A nanobody against a PASTA domain-containing protein from Haloechinothrix

The surface that the starting nanobody covers on this Haloechinothrix PASTA domain-containing protein joins a loop, one side of a helix and a stretch of strand. It mixes exposed hydrophobic side chains with acidic ones.

Target sequence: MSGQLPEITEVPDVVGFDAREACAIVRSAGLVPYGPDYTAEPESGVVMAQAPIANAGAECGAAVFLWAARGGHAHEPGPPEKDPGKTLEPA

Starting nanobody: QLQLVESGGGLVQAGGSMRLSCAASGFSDILVMGWHRQAPGKQRELVAKIGRTVAILDDSVKGRFTISRDNTKNTVYLQMNSLKVEDTAVYYCAARAAGGGSLALYWGQGTQVTVSS

The predicted pose of the binder on its target:
């Protein structure tokens, strides 16, 4: 029983994805998504930060912590403005 | 100034292939790039998107479309194979960039893809 080495996977890079998409990607890598400090995984917003960092090694089943932010809405339905060139204001 | 410039659209026969490109300029850090499409009378829907490495494709295009990104050129590509008439739509490039206190999704002007039978 004891003595079997744990399986190691790589933490995926999920920064920039919608929270639900990010959680699905984390699960597909064999990891468990959470909010900060083991709170419930985020279900809305966009992931702005993660821990561990992308490409870090982790044991399968290990936690990946996700910080999601609201505001810009990760997926807003609807077409762009009809007028050409209409986009969000430049930075 | 921030710009997303699409290229590669046009007319193609069903079963054919087409590659779309979208070059981003003026952005300092792009988290995710991707493609959405809008057919006449329908809502805009996601086709595919890619972060720095991980890609997501809509189920309707899995196995037929591939998305890739050249981070040195801030350019995203959509390779479309086995095209069907129902893929006819305006395809919009989108980019999500991290910024100050707000998160923004930027859009290109769109490129028409028409698949004829």
């Amino acid at each position: 029983m004891s003595g079997q080495l744990p399986e190691i996977t790589e933490v995926p890079d999920v920064v920039g994805f919608d929270a639900r998409e990010a959680c699905a990607i984390v699960r597909s890598a064999g990891l468990v998504p959470y909010g900060p400090d083991y709170t419930a995984e985020p279900e809305s917003g966009v992931v702005m930060a993660q821990a561990p960092i992308a490409n870090a090694g982790a044991e399968c089943g290990a936690a990946v912590f996700l910080w999601a932010a609201r505001g810009g809405h990760a997926h807003e339905p609807g077409p762009p403005e009809k007028d050409p060139g209409k986009t969000l204001e430049p930075a | 100034q921030l710009q997303l410039v699409e290229s590669g659209g046009g007319l193609v026969q069903a079963g054919g292939s087409m590659r779309l490109s979208c070059a981003a300029s003026g952005f300092s850090d792009i988290l995710v790039m991707g493609w959405h499409r809008q057919a006449p009378g329908k809502q805009r829907e996601l086709v595919a998107k890619i972060g720095r490495t991980v890609a997501i494709l809509d189920d309707s295009v899995k196995g037929r479309f591939t998305i890739s990104r050249d981070n040195t050129k801030n350019t995203v590509y959509l390779q479309m194979n086995s095209l069907k008439v129902e893929d006819t739509a305006v395809y919009y490039c989108a980019a999500r960039a991290a910024g100050g206190g707000s998160l923004a999704l930027y859009w290109g002007q769109g490129t028409q893809v028409t698949v004829s039978s």

Numbering runs sequentially along each chain, without an antibody scheme. All structures and outcomes here are computed predictions, and none comes from a laboratory measurement.

At the start, the binder's CDR1 residues L31 and V32 lie on the target loop from V15 to F17. In CDR2, V54 and I56 cover target F17 and I25, while K49 pairs with target D18 and E21. In CDR3, R96 reaches target G16, D18 and V46, and L103 rests on target V46 and M48. Each design is compared with its parent, the best design up to that point.

1. G99E, in CDR3, is predicted to send binding up. Neither the glycine nor the glutamate keeps a lasting contact with the target, but the binder settles into a different pose, in which its L31 reaches target M48. Replacing a flexible glycine may restrict the loop's shape, though the contacts do not establish a cause. This design becomes the parent.

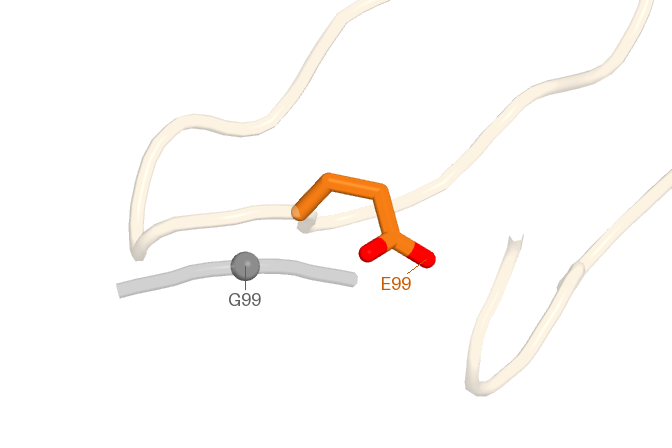
The G99E site, with the old side chain gray and the new one orange; target residues, blue in close-ups, are too distant to be drawn here. Throughout, dashed lines are the polar contacts of just the one model drawn; the text follows the consensus of the predictions, so the two can differ.

2. L103N leaves the nanobody a weaker binder in the prediction. In the parent, this CDR3 leucine lies against target V46 and E89 and shares a backbone hydrogen bond with E89. The asparagine touches target M48 instead, the pose moves, and binder R96 loses its hydrogen bond to target G16. In this setting the new contacts apparently fail to repay those lost, and the parent stands.

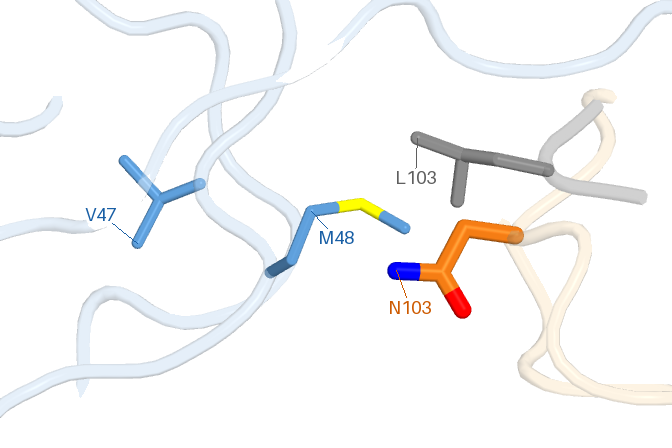
L103N near target V47 and M48, with the old binder laid onto the new pose.

3. With L31D in place, predicted binding falls sharply. The CDR1 leucine sits against target G16 and M48, a largely nonpolar spot where a carboxylate would probably shed water without finding a partner. That explanation is tentative, because the variant yields no reliable pose from which to read contacts.

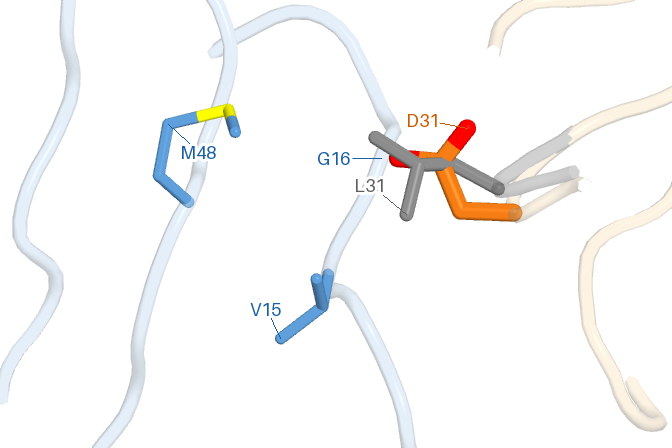
L31D laid onto the earlier design's pose, beside target V15, G16 and M48.

4. Applied to the parent, T53V is predicted to be detrimental to binding. The CDR2 threonine only grazes target D13, and the valine, in a shifted pose, has no regular partner. A hydroxyl may suit this acidic neighbourhood better than a methyl group, but so faint a contact explains little.

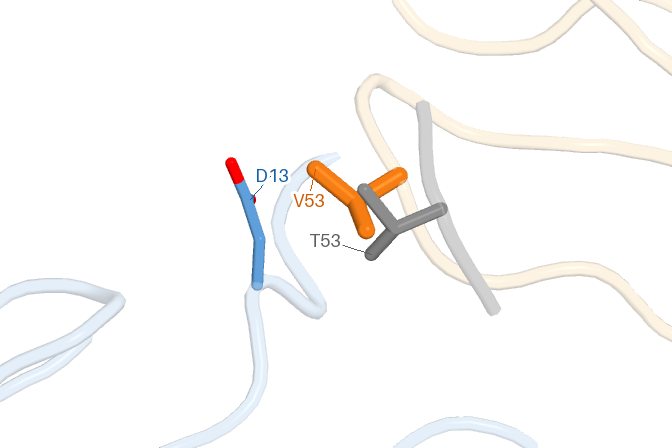
T53V beside target D13.

5. I56K leaves the binder's modelled hold on the target much looser than the parent's. The CDR2 isoleucine spans target F17, E21 and I25, where loop meets helix, whereas lysine retains only I25. The new positive charge forms no salt bridge with E21, which suggests that this spot calls for branched hydrophobic bulk despite the nearby acid.

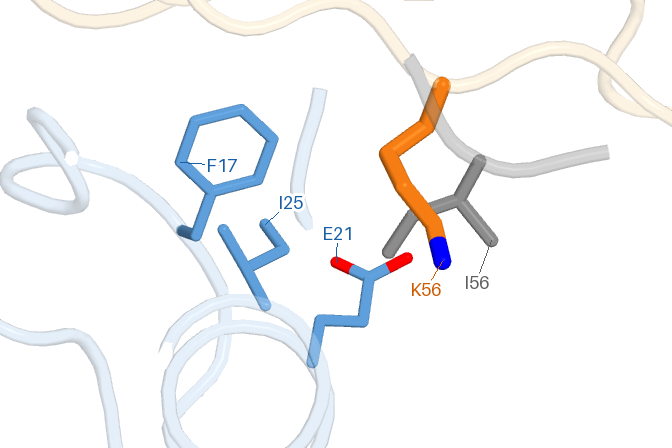
I56K with target F17, E21 and I25.

6. Once A104R is introduced, the nanobody is expected to bind far more loosely. The CDR3 alanine nestles against K86 and L88 in the target's C-terminal tail. Arginine gives up both and merely brushes target E76 in an altered pose. A long, positive side chain may be unwelcome so close to target K86.

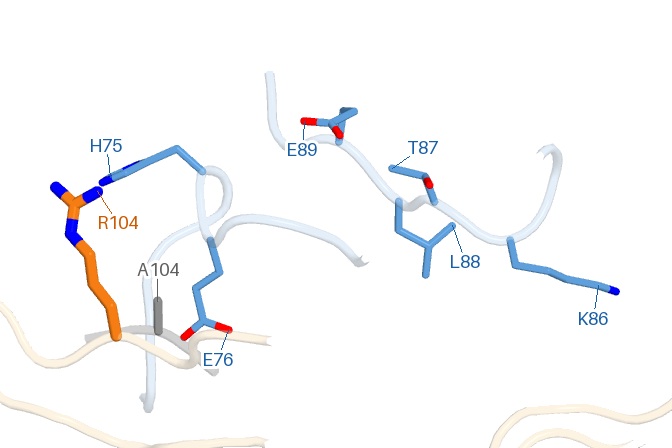
A104R with target H75, E76 and the stretch from K86 to E89.

7. For R96L, the prediction is that binding goes down. The CDR3 arginine donates a hydrogen bond to the backbone of target G16, forms salt bridges with target D18 and E89, and leans on target V46. Leucine can do none of the polar work and simply lies against G16. The pose changes too, drawing binder L31 off target M48.

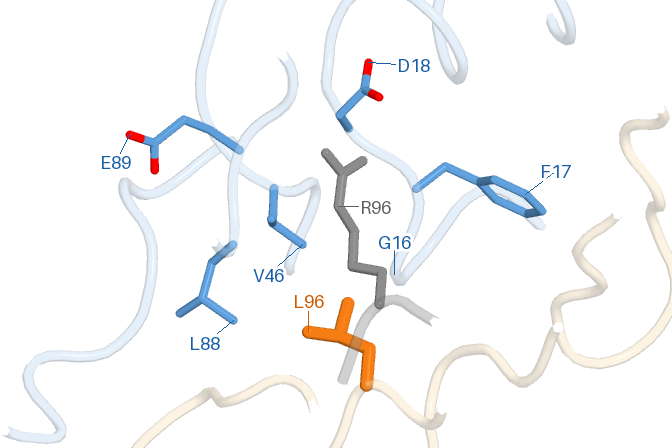
R96L among target G16, F17, D18, V46, L88 and E89.

8. Y106H makes for a weaker predicted binder. The tyrosine, at the end of CDR3, lies against target K86, while the histidine finds no persistent contact. The larger ring probably offers a better platform for the lysine's hydrocarbon stem. In the shifted pose binder K49 gains packing against target E21, evidently too little to compensate.

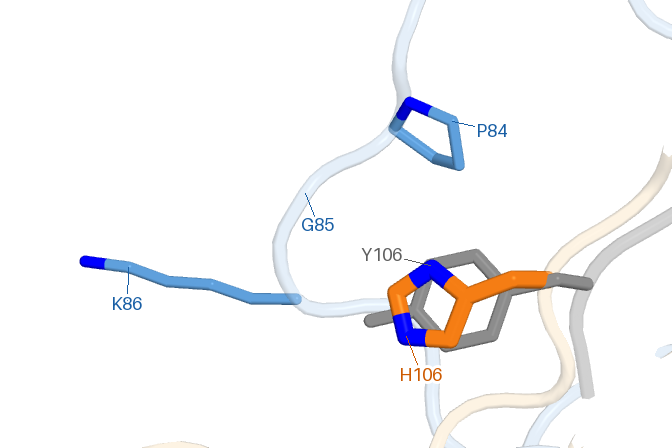
Y106H near target P84, G85 and K86.

9. With L105D in place, computed binding rises. The main chain at this CDR3 position changes its hydrogen-bond partner from target T87 to target H75, so the binder now engages an earlier part of the tail. In the new pose binder K49 and R96 gain packing on target E21 and G16 respectively, while binder L31, V54 and L103 each give up a hydrophobic contact. Aspartate may favor this placement of the tail, although its side chain shows no specific partner. The new parent carries G99E and L105D.

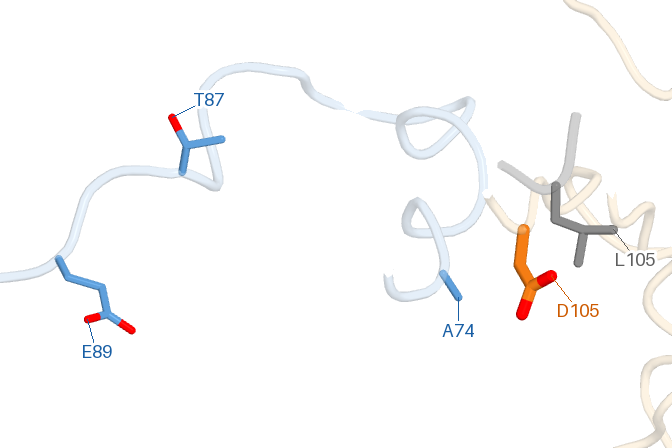
L105D with target A74, T87 and E89.

10. In this parent, R96K is predicted to harm binding. Lysine preserves the charge and the contact with target V46, but loses the salt bridge to target D18 and all contact with target G16. As the pose moves, binder K49 also parts from D18. Taken with R96L, this suggests that the site needs arginine's flat guanidinium group, which can serve a backbone carbonyl and a carboxylate together.

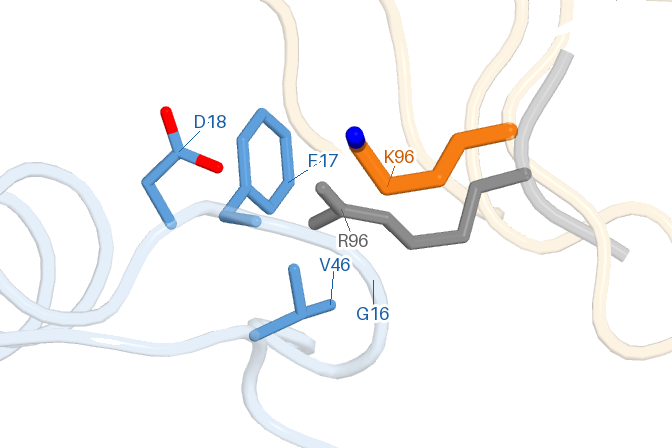
R96K with target G16, F17, D18 and V46.

11. V32S leaves the predicted hold on the target about as it was. The CDR1 valine touches target G16 and F17; serine lets go of F17 but stays on G16 and hydrogen-bonds to its backbone. Binder L31, V54 and L103 also regain hydrophobic contacts. Gains and losses seem to cancel, and the edit is not carried forward.

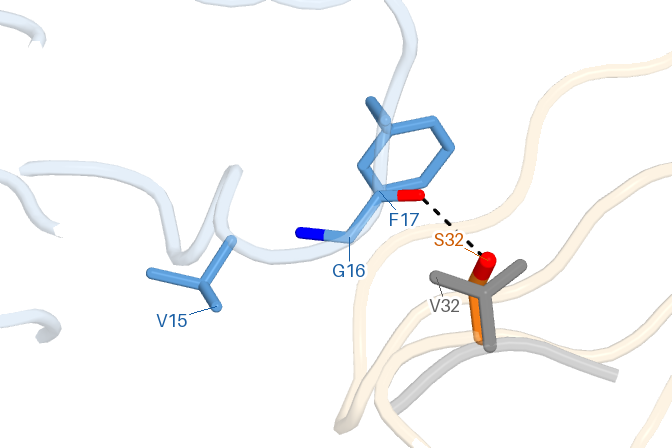
V32S against target V15, G16 and F17.

12. Once A104G is made, the nanobody is expected to bind much as before. In the current pose the alanine only skims target G72 and H75, and glycine similarly skims these and H73. Binder L103 recovers target V46. The methyl group appears to contribute little, and the parent keeps its alanine.

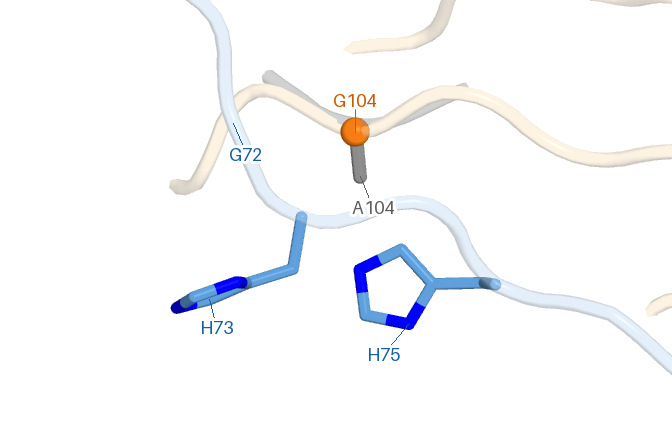
A104G near target G72, H73 and H75.

13. The computed call for R52S is that binding is down. The CDR2 arginine forms a salt bridge with target D13, which serine replaces with a hydrogen bond. Since the partner stays the same, the likely cost is the loss of charge pairing at this acidic part of the loop.

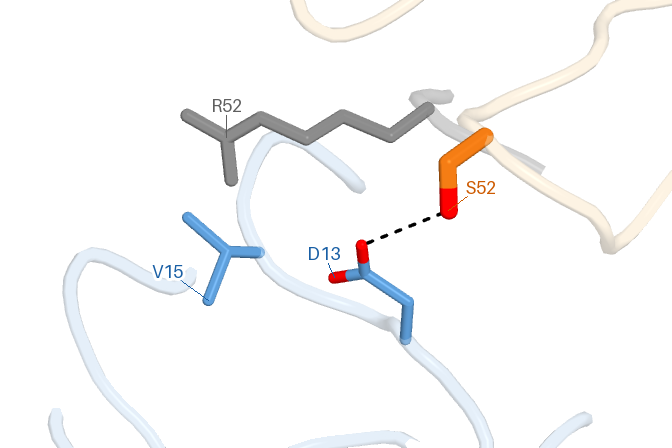
R52S with target D13 and V15.

14. D105S yields a binder predicted to be weaker. The main-chain hydrogen bond to target H75 disappears, and serine makes only glancing contact with target H73, A74 and H75, though binder L103 regains target V46. Serine has the same backbone groups as aspartate, so the acidic side chain presumably helps to position them.

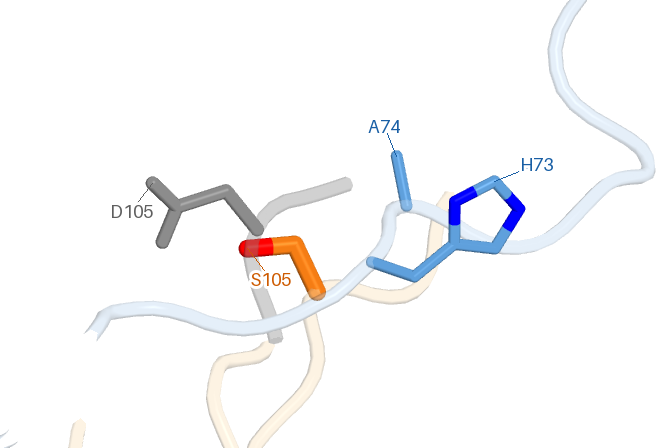
D105S beside target H73 and A74.

15. With D105G in place, modelled binding falls. Glycine also loses the bond to target H75, and in a rearranged pose it lightly touches target K86, T87 and P90. Binder V32 and K49 pick up the target's terminal A91, but K49 loses its salt bridge to target D18. This again suggests that aspartate helps to select which part of the tail meets CDR3.

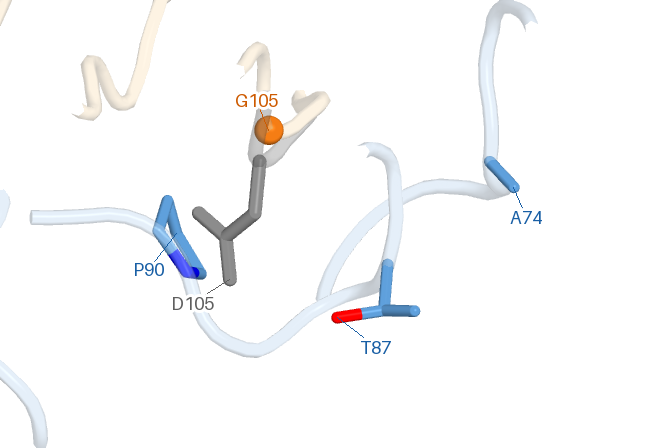
D105G with target A74, T87 and P90.

16. Applied to the present parent, L103N is predicted to benefit binding. The leucine touches target M48 and shares a main-chain hydrogen bond with target G72. Asparagine keeps both, adds target V46, and uses its side-chain amide to bond to the G72 backbone. Elsewhere, binder framework residue R44 gains a salt bridge to target E76, and binder L31 and R52 settle against target M48 and D13 respectively. The same edit lowers predicted binding in design 2, whose parent differs only in lacking L105D. That edit has probably brought a partner within the amide's reach. L103N is carried forward.

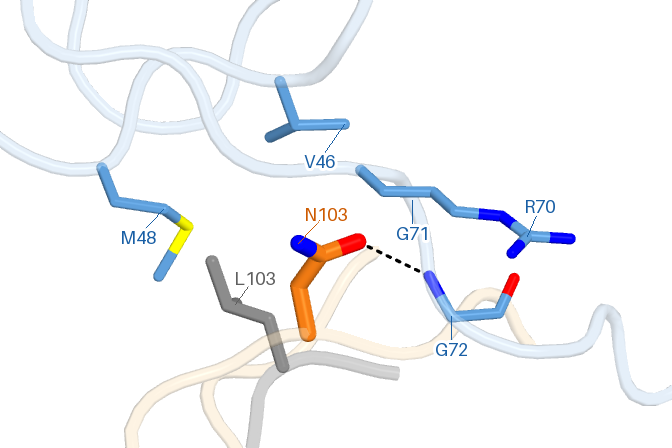
L103N with target V46, M48, R70, G71 and G72.

17. A104Y leaves the modelled grip about equal to the parent's. Where alanine hardly meets target H73 and H75, tyrosine rests against H73. In exchange, binder N103 and W107 lose their main-chain bonds to target G72 and H75, and binder R44 loses target E76. The trade appears even, and the parent is unchanged.

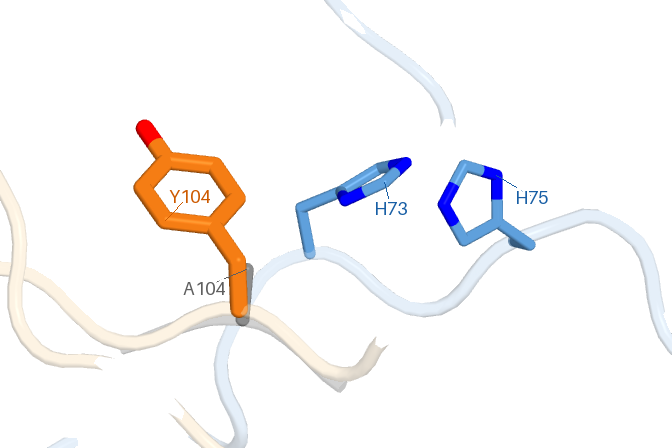
A104Y beside target H73 and H75.

18. Once D105V is introduced, the nanobody is predicted to bind much more loosely. Valine retains the main-chain bond to target H75 but loses aspartate's contact with target A74, and binder N103 loses its main-chain bond to target G72. These changes hardly account for so large a drop. Leucine, serine and glycine also trail aspartate, so its charge or its influence on loop shape may matter beyond the visible contacts.

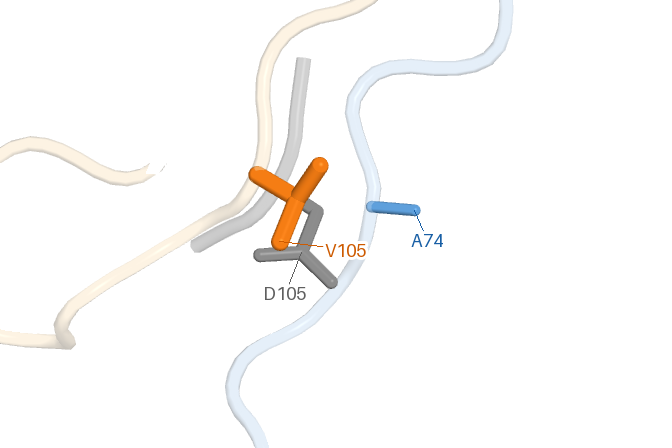
D105V beside target A74.

The best of the series is design 16, which carries G99E, L103N and L105D. Its predicted binding is far better than that of the starting nanobody, and its interface is modelled with confidence.

Final nanobody: QLQLVESGGGLVQAGGSMRLSCAASGFSDILVMGWHRQAPGKQRELVAKIGRTVAILDDSVKGRFTISRDNTKNTVYLQMNSLKVEDTAVYYCAARAAEGGSNADYWGQGTQVTVSS

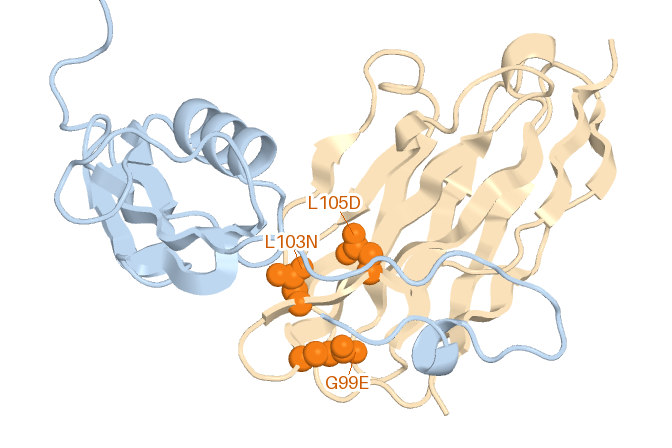
The whole final complex, with the target pale blue, the binder pale orange and the side chains changed by G99E, L103N and L105D as orange spheres.

The predictions favor a binder that covers this target's hydrophobic patches and meets its acids with positive charges. Binder I56, alongside V54, supplies nonpolar bulk over target F17 and I25, and binder L31 does so over target G16 and M48. Arginine is preferred at binder position 96, facing target G16 and D18, and at position 52, facing target D13. Binder K49 and R44 pair with target E21 and E76, although no edit tests them.

The predictions also favor a CDR3 that lies along the target from G72 to P77, held by backbone hydrogen bonds from binder N103, D105 and the adjoining framework residue W107. Aspartate is the best residue tried at 105, and asparagine helps at 103 only in its company. Glutamate is preferred to glycine at 99 without a steady contact. In this arrangement binder position 104 tolerates glycine or tyrosine, and position 32 tolerates serine.

The binder edits to avoid most are aspartate at 31, lysine at 56, valine at 105 and, at least in the earlier pose, arginine at 104. Valine at 53 and histidine at 106, also tried only in that pose, carry smaller predicted costs.